Biochemist: The target is the bacterial plasmid maintenance system killer protein: MRKMKFELLFTDHAKEQMRELMHQKAKKSVFKAVAKVLGLMETDLRHPSLNTHKYSEIEGPNGEDVFESYAQNRTPGAYRIFWHYGPDKGKITIIEICHHP

The starting minibinder is: MDLEEYFEDIKNEPEFQEVIEVRDEYDRAQDEDSKAQSKALEKLAKKQYKFIYKFFKKEAKERGISDEDFEKLYSENQDEIYDIFSEYLDEQ

Predicted structure:
Amino acid sequence: MRKMKFELLFTDHAKEQMRELMHQKAKKSVFKAVAKVLGLMETDLRHPSLNTHKYSEIEGPNGEDVFESYAQNRTPGAYRIFWHYGPDKGKITIIEICHHP
Amino acid sequence: MDLEEYFEDIKNEPEFQEVIEVRDEYDRAQDEDSKAQSKALEKLAKKQYKFIYKFFKKEAKERGISDEDFEKLYSENQDEIYDIFSEYLDEQ
């Protein structure tokens, strides 16, 4: 009850980005970190380690606020996960997973 | 280092009760639209980070840890500090 669980939805773009990380052996530690963060988002979206911030430069397809959360927060050039709430209650949509300087 | 000892008195902190209240606001917002959810998440995230840092700094000072040593301790252990905090918050 206090821990709201979310079903993760992925855009086609985000699915392709995950596939690329999974198949690049040099990116194994990045893939593992991203998978850990996605799991945390599913089970505890409010967890402080996600370091979640609103990202006002883009909106979701229906004007949703977009957030960024971090993977490998202590690693230079950490990967970032962009997402929004919805479209349905209890769901969040992963928009993009990318390296951001 | 036993970081859990730093949290022994967390329930006695009035500001911890404020974090609980904002967390409860966030939980209630999950039945609302995405804008309400977004606003509640922003409020909670900011409240948590501010409280966690201030509380842990105060506890370190009471244990005689210098400001310089505290910043190193905090930066090196942030993931564990956040995990412990989240578990205490979930118990409330």

Structural biologist: All structures and effects on binding here are computed predictions, presumably reasonable but not measured.

Biochemist: In binder helix 3, Ser38 sits against the target's Asp65 and Phe67. What does S38L do?

Structural biologist: Predicted affinity is much lower, and no reliable binding mode emerges. Leucine may crowd a spot that suits a small polar side chain.

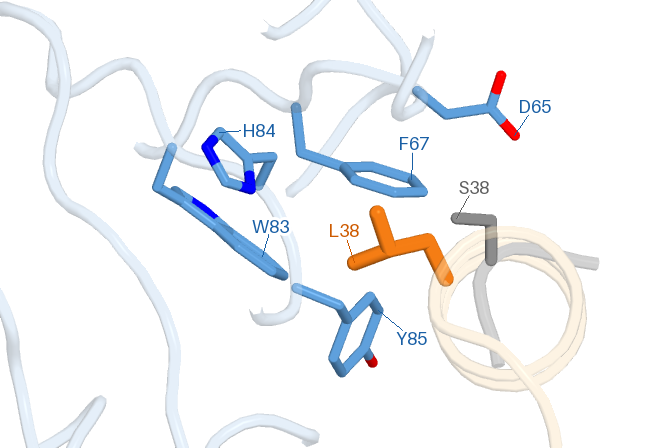
S38L is overlaid on the incumbent's pose near target Asp65 and Phe67, with the old side chain gray, the new orange and the target blue. The close-ups each come from a single predicted structure, whose polar contacts are dashed; some don't hold up in repeat predictions, and the text doesn't count them.

Biochemist: What about Y26L, Q48M and Y82N together? Binder Tyr26 contacts target Arg46 and hydrogen-bonds to target Tyr85, Gln48 bonds to the Arg46 backbone, and Tyr82 rests on target Pro48 and Ser49.

Structural biologist: This is a far poorer predicted binder, with uncertain placement. Two rings and a hydrogen-bonding amide go at once, so blame cannot be assigned.

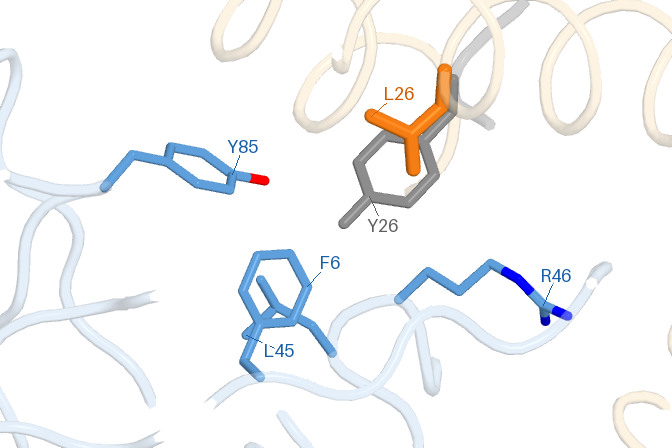
Y26L is overlaid near target Arg46 and Tyr85.

Biochemist: And Q48E, changing the amide that bonds to target Arg46?

Structural biologist: Predicted affinity falls sharply. Glu48 lies against target Pro48, but the backbone bond disappears, as does binder Ile52's contact with that proline. A carboxylate cannot donate a hydrogen bond to a carbonyl, which may explain it.

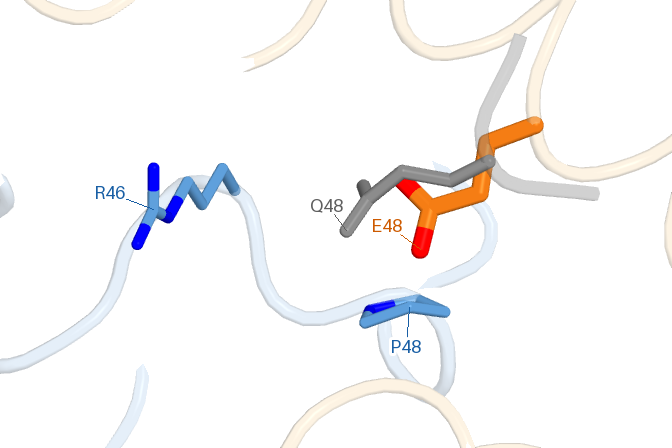
Q48E is shown with target Arg46 and Pro48.

Biochemist: Binder Tyr49 only grazes target Asn51. How does Y49I fare?

Structural biologist: It is expected to be a much weaker binder, with no settled position. So faint a contact hardly explains that, though isoleucine's branching near the backbone may suit the helix poorly.

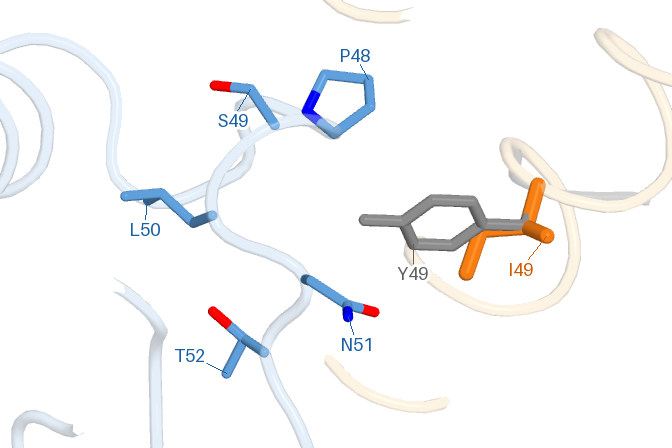
Y49I is overlaid near target Pro48, Asn51 and Thr52.

Biochemist: In helix 4, Leu89 brushes target Arg2. What about L89K?

Structural biologist: Predicted affinity is essentially unchanged, so the incumbent stays. Lys89 nears the like charge of target Arg46, while binder Tyr49 gains a bond to the target's Thr52 backbone and binder Ser86 meets target His47. These effects might cancel.

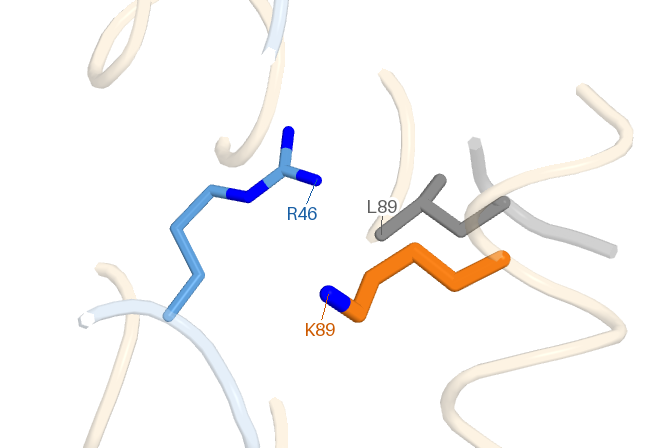
L89K is shown with target Arg46.

Biochemist: Y82F removes just the hydroxyl from the ring lying on target Pro48 and Ser49. Does it matter?

Structural biologist: The mutant is a far poorer predicted binder and cannot be placed reliably. The hydroxyl apparently matters, although tyrosine's contacts do not show why.

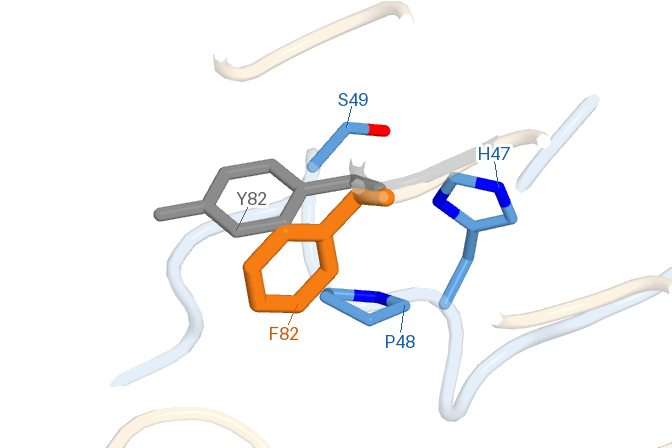
Y82F is overlaid near target His47, Pro48 and Ser49.

Biochemist: Binder Leu44 leans on target Arg46. What happens with L44F?

Structural biologist: Predicted affinity is much lower, and the docking becomes uncertain. Rings can stack on arginine, but this setting may not allow the right geometry.

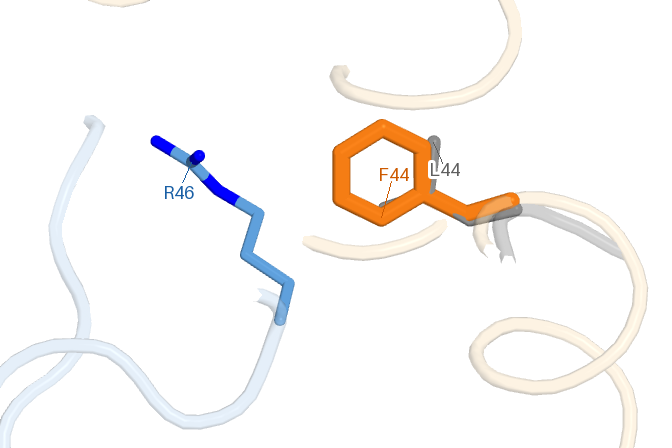
L44F is overlaid beside target Arg46.

Biochemist: Next come E42N, L44V and E91G. Glu42 touches target Lys54, Leu44 touches target Arg46, and Glu91 has no lasting partner.

Structural biologist: Expect a much weaker binder. Val44 still meets Arg46, but Asn42 only skims target Lys54 and Phe67. Binder Asp83 loses its bond to target His47, and binder Asp90 its salt bridge to Arg46. Removing the acid beside Lys54 may contribute, but no mutation is isolated.

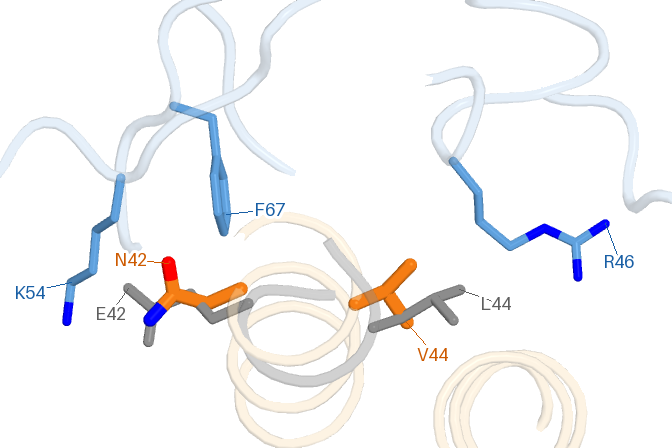
E42N and L44V are shown with target Arg46, Lys54 and Phe67.

Biochemist: Phe55, in helix 3, makes no persistent contact with the target. What does F55Y do?

Structural biologist: Predicted affinity is higher, and this mutant becomes the incumbent. Tyr55 has no steady partner either, but binder Tyr49 bonds to the target's Thr52 backbone and binder Ser86 meets target His47. The effect seems indirect, and since L89K gains those contacts without benefit, they cannot fully explain it.

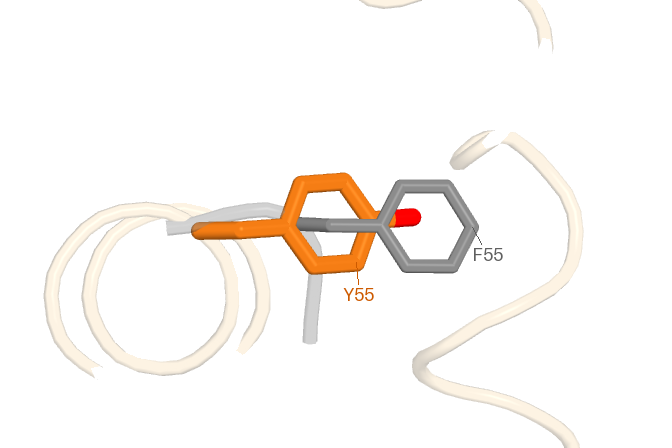
F55Y is shown with no target residue close enough to draw.

Biochemist: On that background, what about L44Y, Q48M and Y49L? Leu44 and Gln48 engage target Arg46, while Tyr49 now bonds to the backbone of target Pro48, Asn51 and Thr52.

Structural biologist: The result is a far poorer predicted binder with no dependable pose. Neither Met48 nor Leu49 has a side chain suited to those backbone bonds, but the three effects cannot be separated.

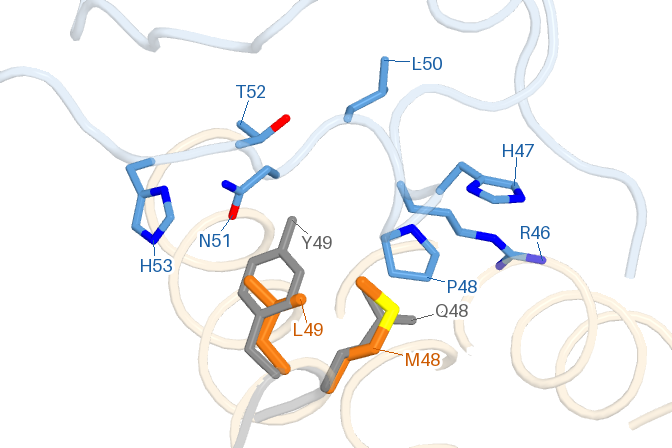
Y49L and Q48M are overlaid near target Arg46, Pro48, Asn51 and Thr52.

Biochemist: And R23F, I52D and E76Q? Arg23 lies against target Arg46 despite their like charges, Ile52 contacts target Pro48, and Glu76 just reaches target Arg74.

Structural biologist: Predicted affinity drops steeply, leaving the arrangement unresolved. Putting a charge against the nonpolar proline ring is one possible cause.

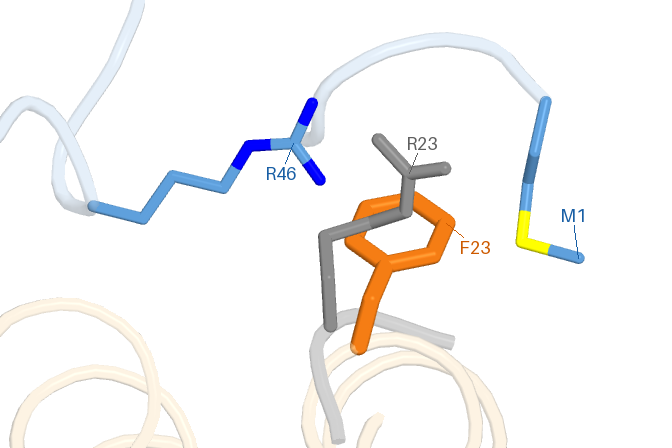
R23F is overlaid near target Met1 and Arg46.

Biochemist: Take Q30W, Q37I and S75Y. Gln30 grazes target Met4, Phe6 and Tyr85, Gln37 rests on that tyrosine, and Ser75 brushes target Arg74.

Structural biologist: This should be a much weaker binder, and the prediction finds no convincing fit. Two large rings and a branched side chain replace polar residues, perhaps crowding the interface.

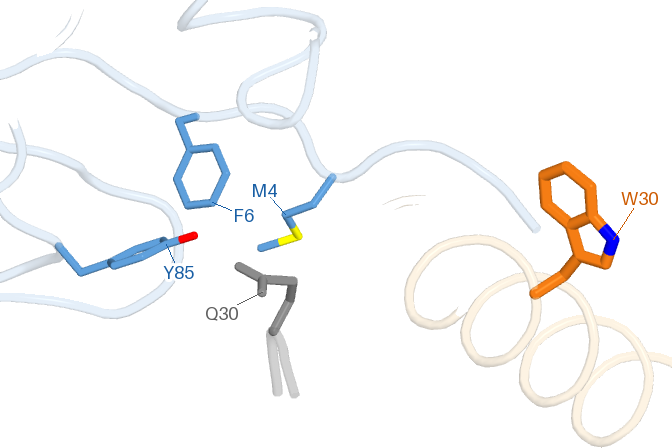
Q30W is overlaid near target Met4, Phe6 and Tyr85.

Biochemist: What about L44Y alone, replacing the leucine against target Arg46?

Structural biologist: Predicted affinity is far lower, with no trustworthy placement. As with phenylalanine, a ring here seems unhelpful as a lone change.

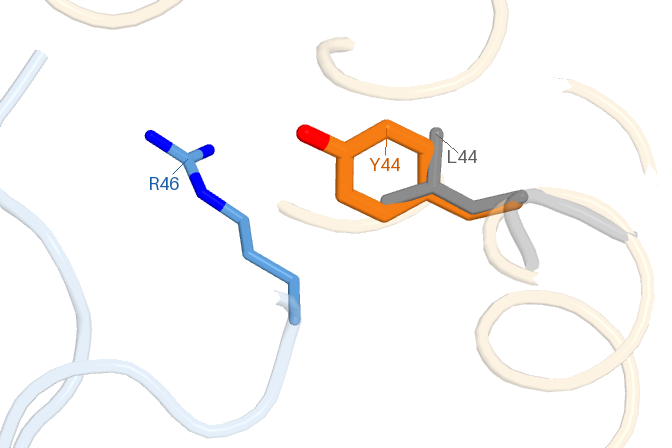
L44Y is overlaid beside target Arg46.

Biochemist: Now R23K, S34F and D90N. Arg23 touches target Arg46, Ser34 touches target Tyr85, and Asp90 forms salt bridges with target Lys3 and Arg46.

Structural biologist: The mutant is a much poorer predicted binder, and its orientation is uncertain. Neutralizing Asp90 or crowding position 34 could each be responsible.

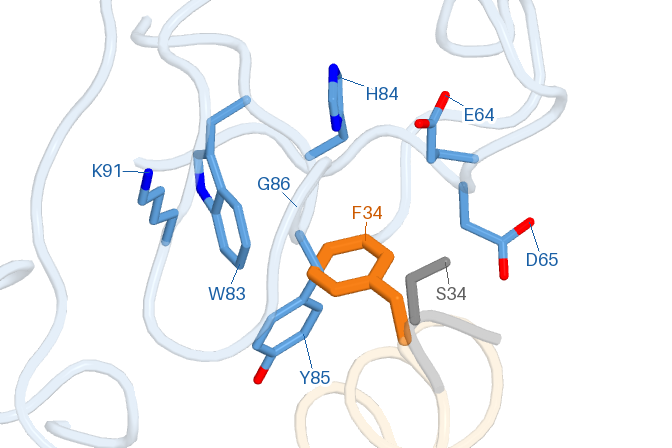
S34F is overlaid near target Asp65, Trp83 and Tyr85.

Biochemist: Asp67, in binder helix 4, has no regular partner on the target. What does D67E do?

Structural biologist: Predicted affinity stays about level, and the incumbent remains. Glu67 keeps the charge and also lacks a partner. Binder Asp27 loses contact with target Met1, apparently at little cost.

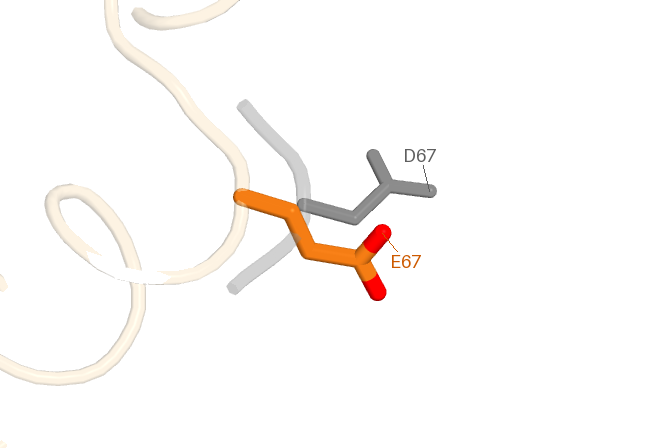
D67E is shown with no target residue within drawing range.

Biochemist: Ala60, in helix 3, also lacks a stable target contact. And A60V?

Structural biologist: It is expected to be a far weaker binder, without a well-defined complex. Interface contacts offer no explanation; valine may disturb the binder's own helix packing.

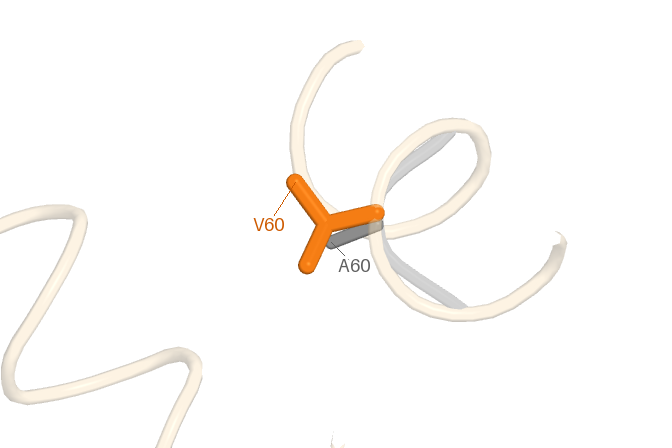
A60V is overlaid on the incumbent's pose, with no target residue nearby.

Biochemist: How does Q48M fare by itself, given glutamine's bond to the target's Arg46 backbone?

Structural biologist: Predicted affinity is much lower, and no clear binding mode remains. Methionine and glutamate both approximate glutamine's size, so the amide's hydrogen bond is probably what counts.

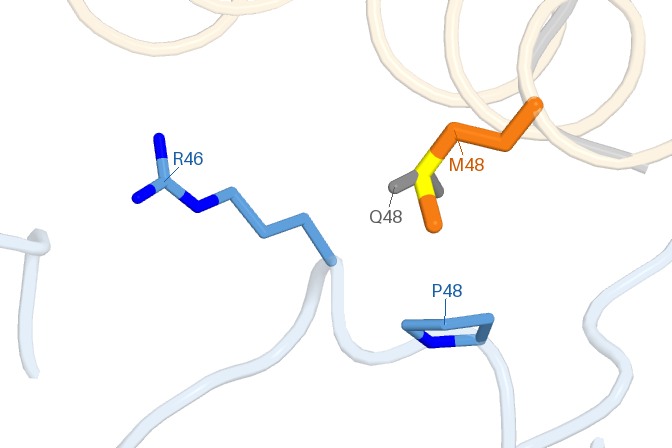
Q48M is overlaid near target Arg46 and Pro48.

Biochemist: What about E42D, L44Y and Y49L? Glu42 contacts target Lys54, Leu44 contacts target Arg46, and Tyr49 bonds to the target backbone around Asn51.

Structural biologist: This is a better predicted binder and becomes the incumbent. Asp42 meets Lys54 and also target Phe67, while Tyr44 lies on Arg46. Leu49 gives up the hydrogen bonds but stays against target Pro48 and Asn51. Binder Gln48 gains contact with Pro48, and binder Asp83 loses its bond to target His47. Since L44Y alone lowers predicted affinity, the mutations seem interdependent, perhaps letting helix 3 settle differently.

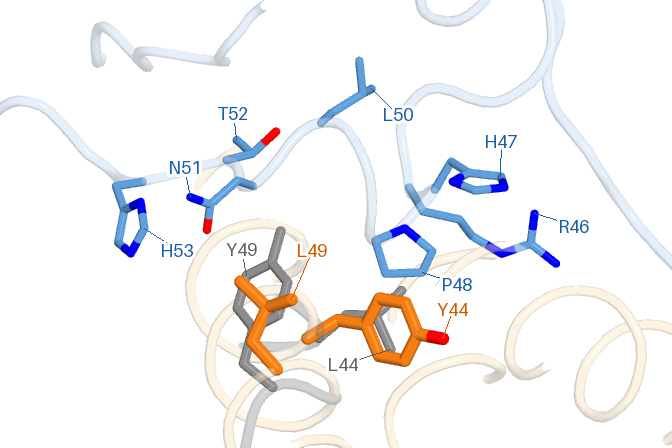
Y49L and L44Y are shown with target Arg46, Pro48 and Asn51.

Biochemist: Binder Asp90 now forms a salt bridge only with target Lys3. What does D90M do?

Structural biologist: Predicted affinity is far lower. Met90 touches target Met1 instead, and binder Leu49 leaves target Asn51. Binder Asp27 gains contact with target Met4 and binder Asp83 regains its bond to target His47, but these apparently cannot replace the charge pair.

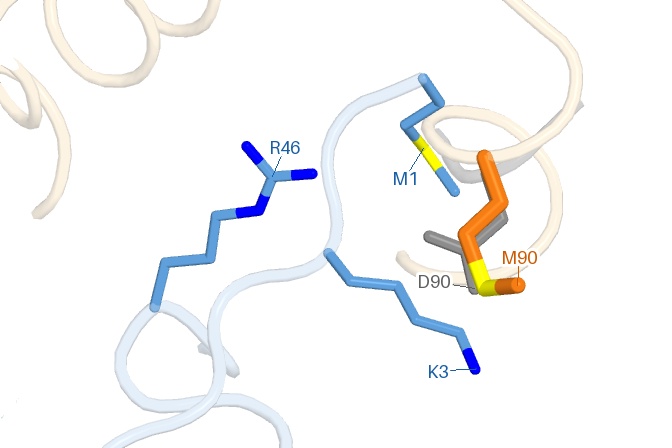
D90M is shown with target Met1, Lys3 and Arg46.

Biochemist: Which design is best overall?

Structural biologist: The one carrying F55Y, E42D, L44Y and Y49L, a far better predicted binder than the start, with a confidently modelled interface: MDLEEYFEDIKNEPEFQEVIEVRDEYDRAQDEDSKAQSKALDKYAKKQLKFIYKYFKKEAKERGISDEDFEKLYSENQDEIYDIFSEYLDEQ

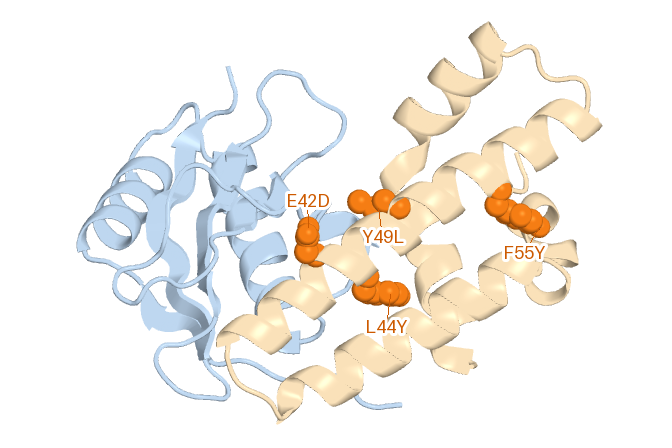
The final complex shows the target in pale blue, the binder in pale orange and the mutated side chains as orange spheres.

Biochemist: So what does this target want from a binder?

Structural biologist: The predictions favor surrounding target Arg46 with Tyr26 and Tyr44, a salt bridge from Asp27, and Gln48's amide on its backbone. Target Pro48 takes packing from binder Gln48, Leu49, Tyr82 and Ser86. Binder Leu41 covers the target's aromatic Phe67, Trp83 and Tyr85, with a small Ser38 alongside. Charges are complementary too: binder Asp90 with target Lys3, Asp42 by target Lys54, and Lys35 with target Asp65.

Single mutations best support keeping Ser38, Gln48, Tyr82 and Asp90, plus Ala60 and Tyr55 away from the interface. Tyr44 is favored only in company with Asp42 and Leu49. The predictions argue against bulk at 38, isoleucine at 49, valine at 60, and losing the amide at 48, the hydroxyl at 82 or the acid at 90.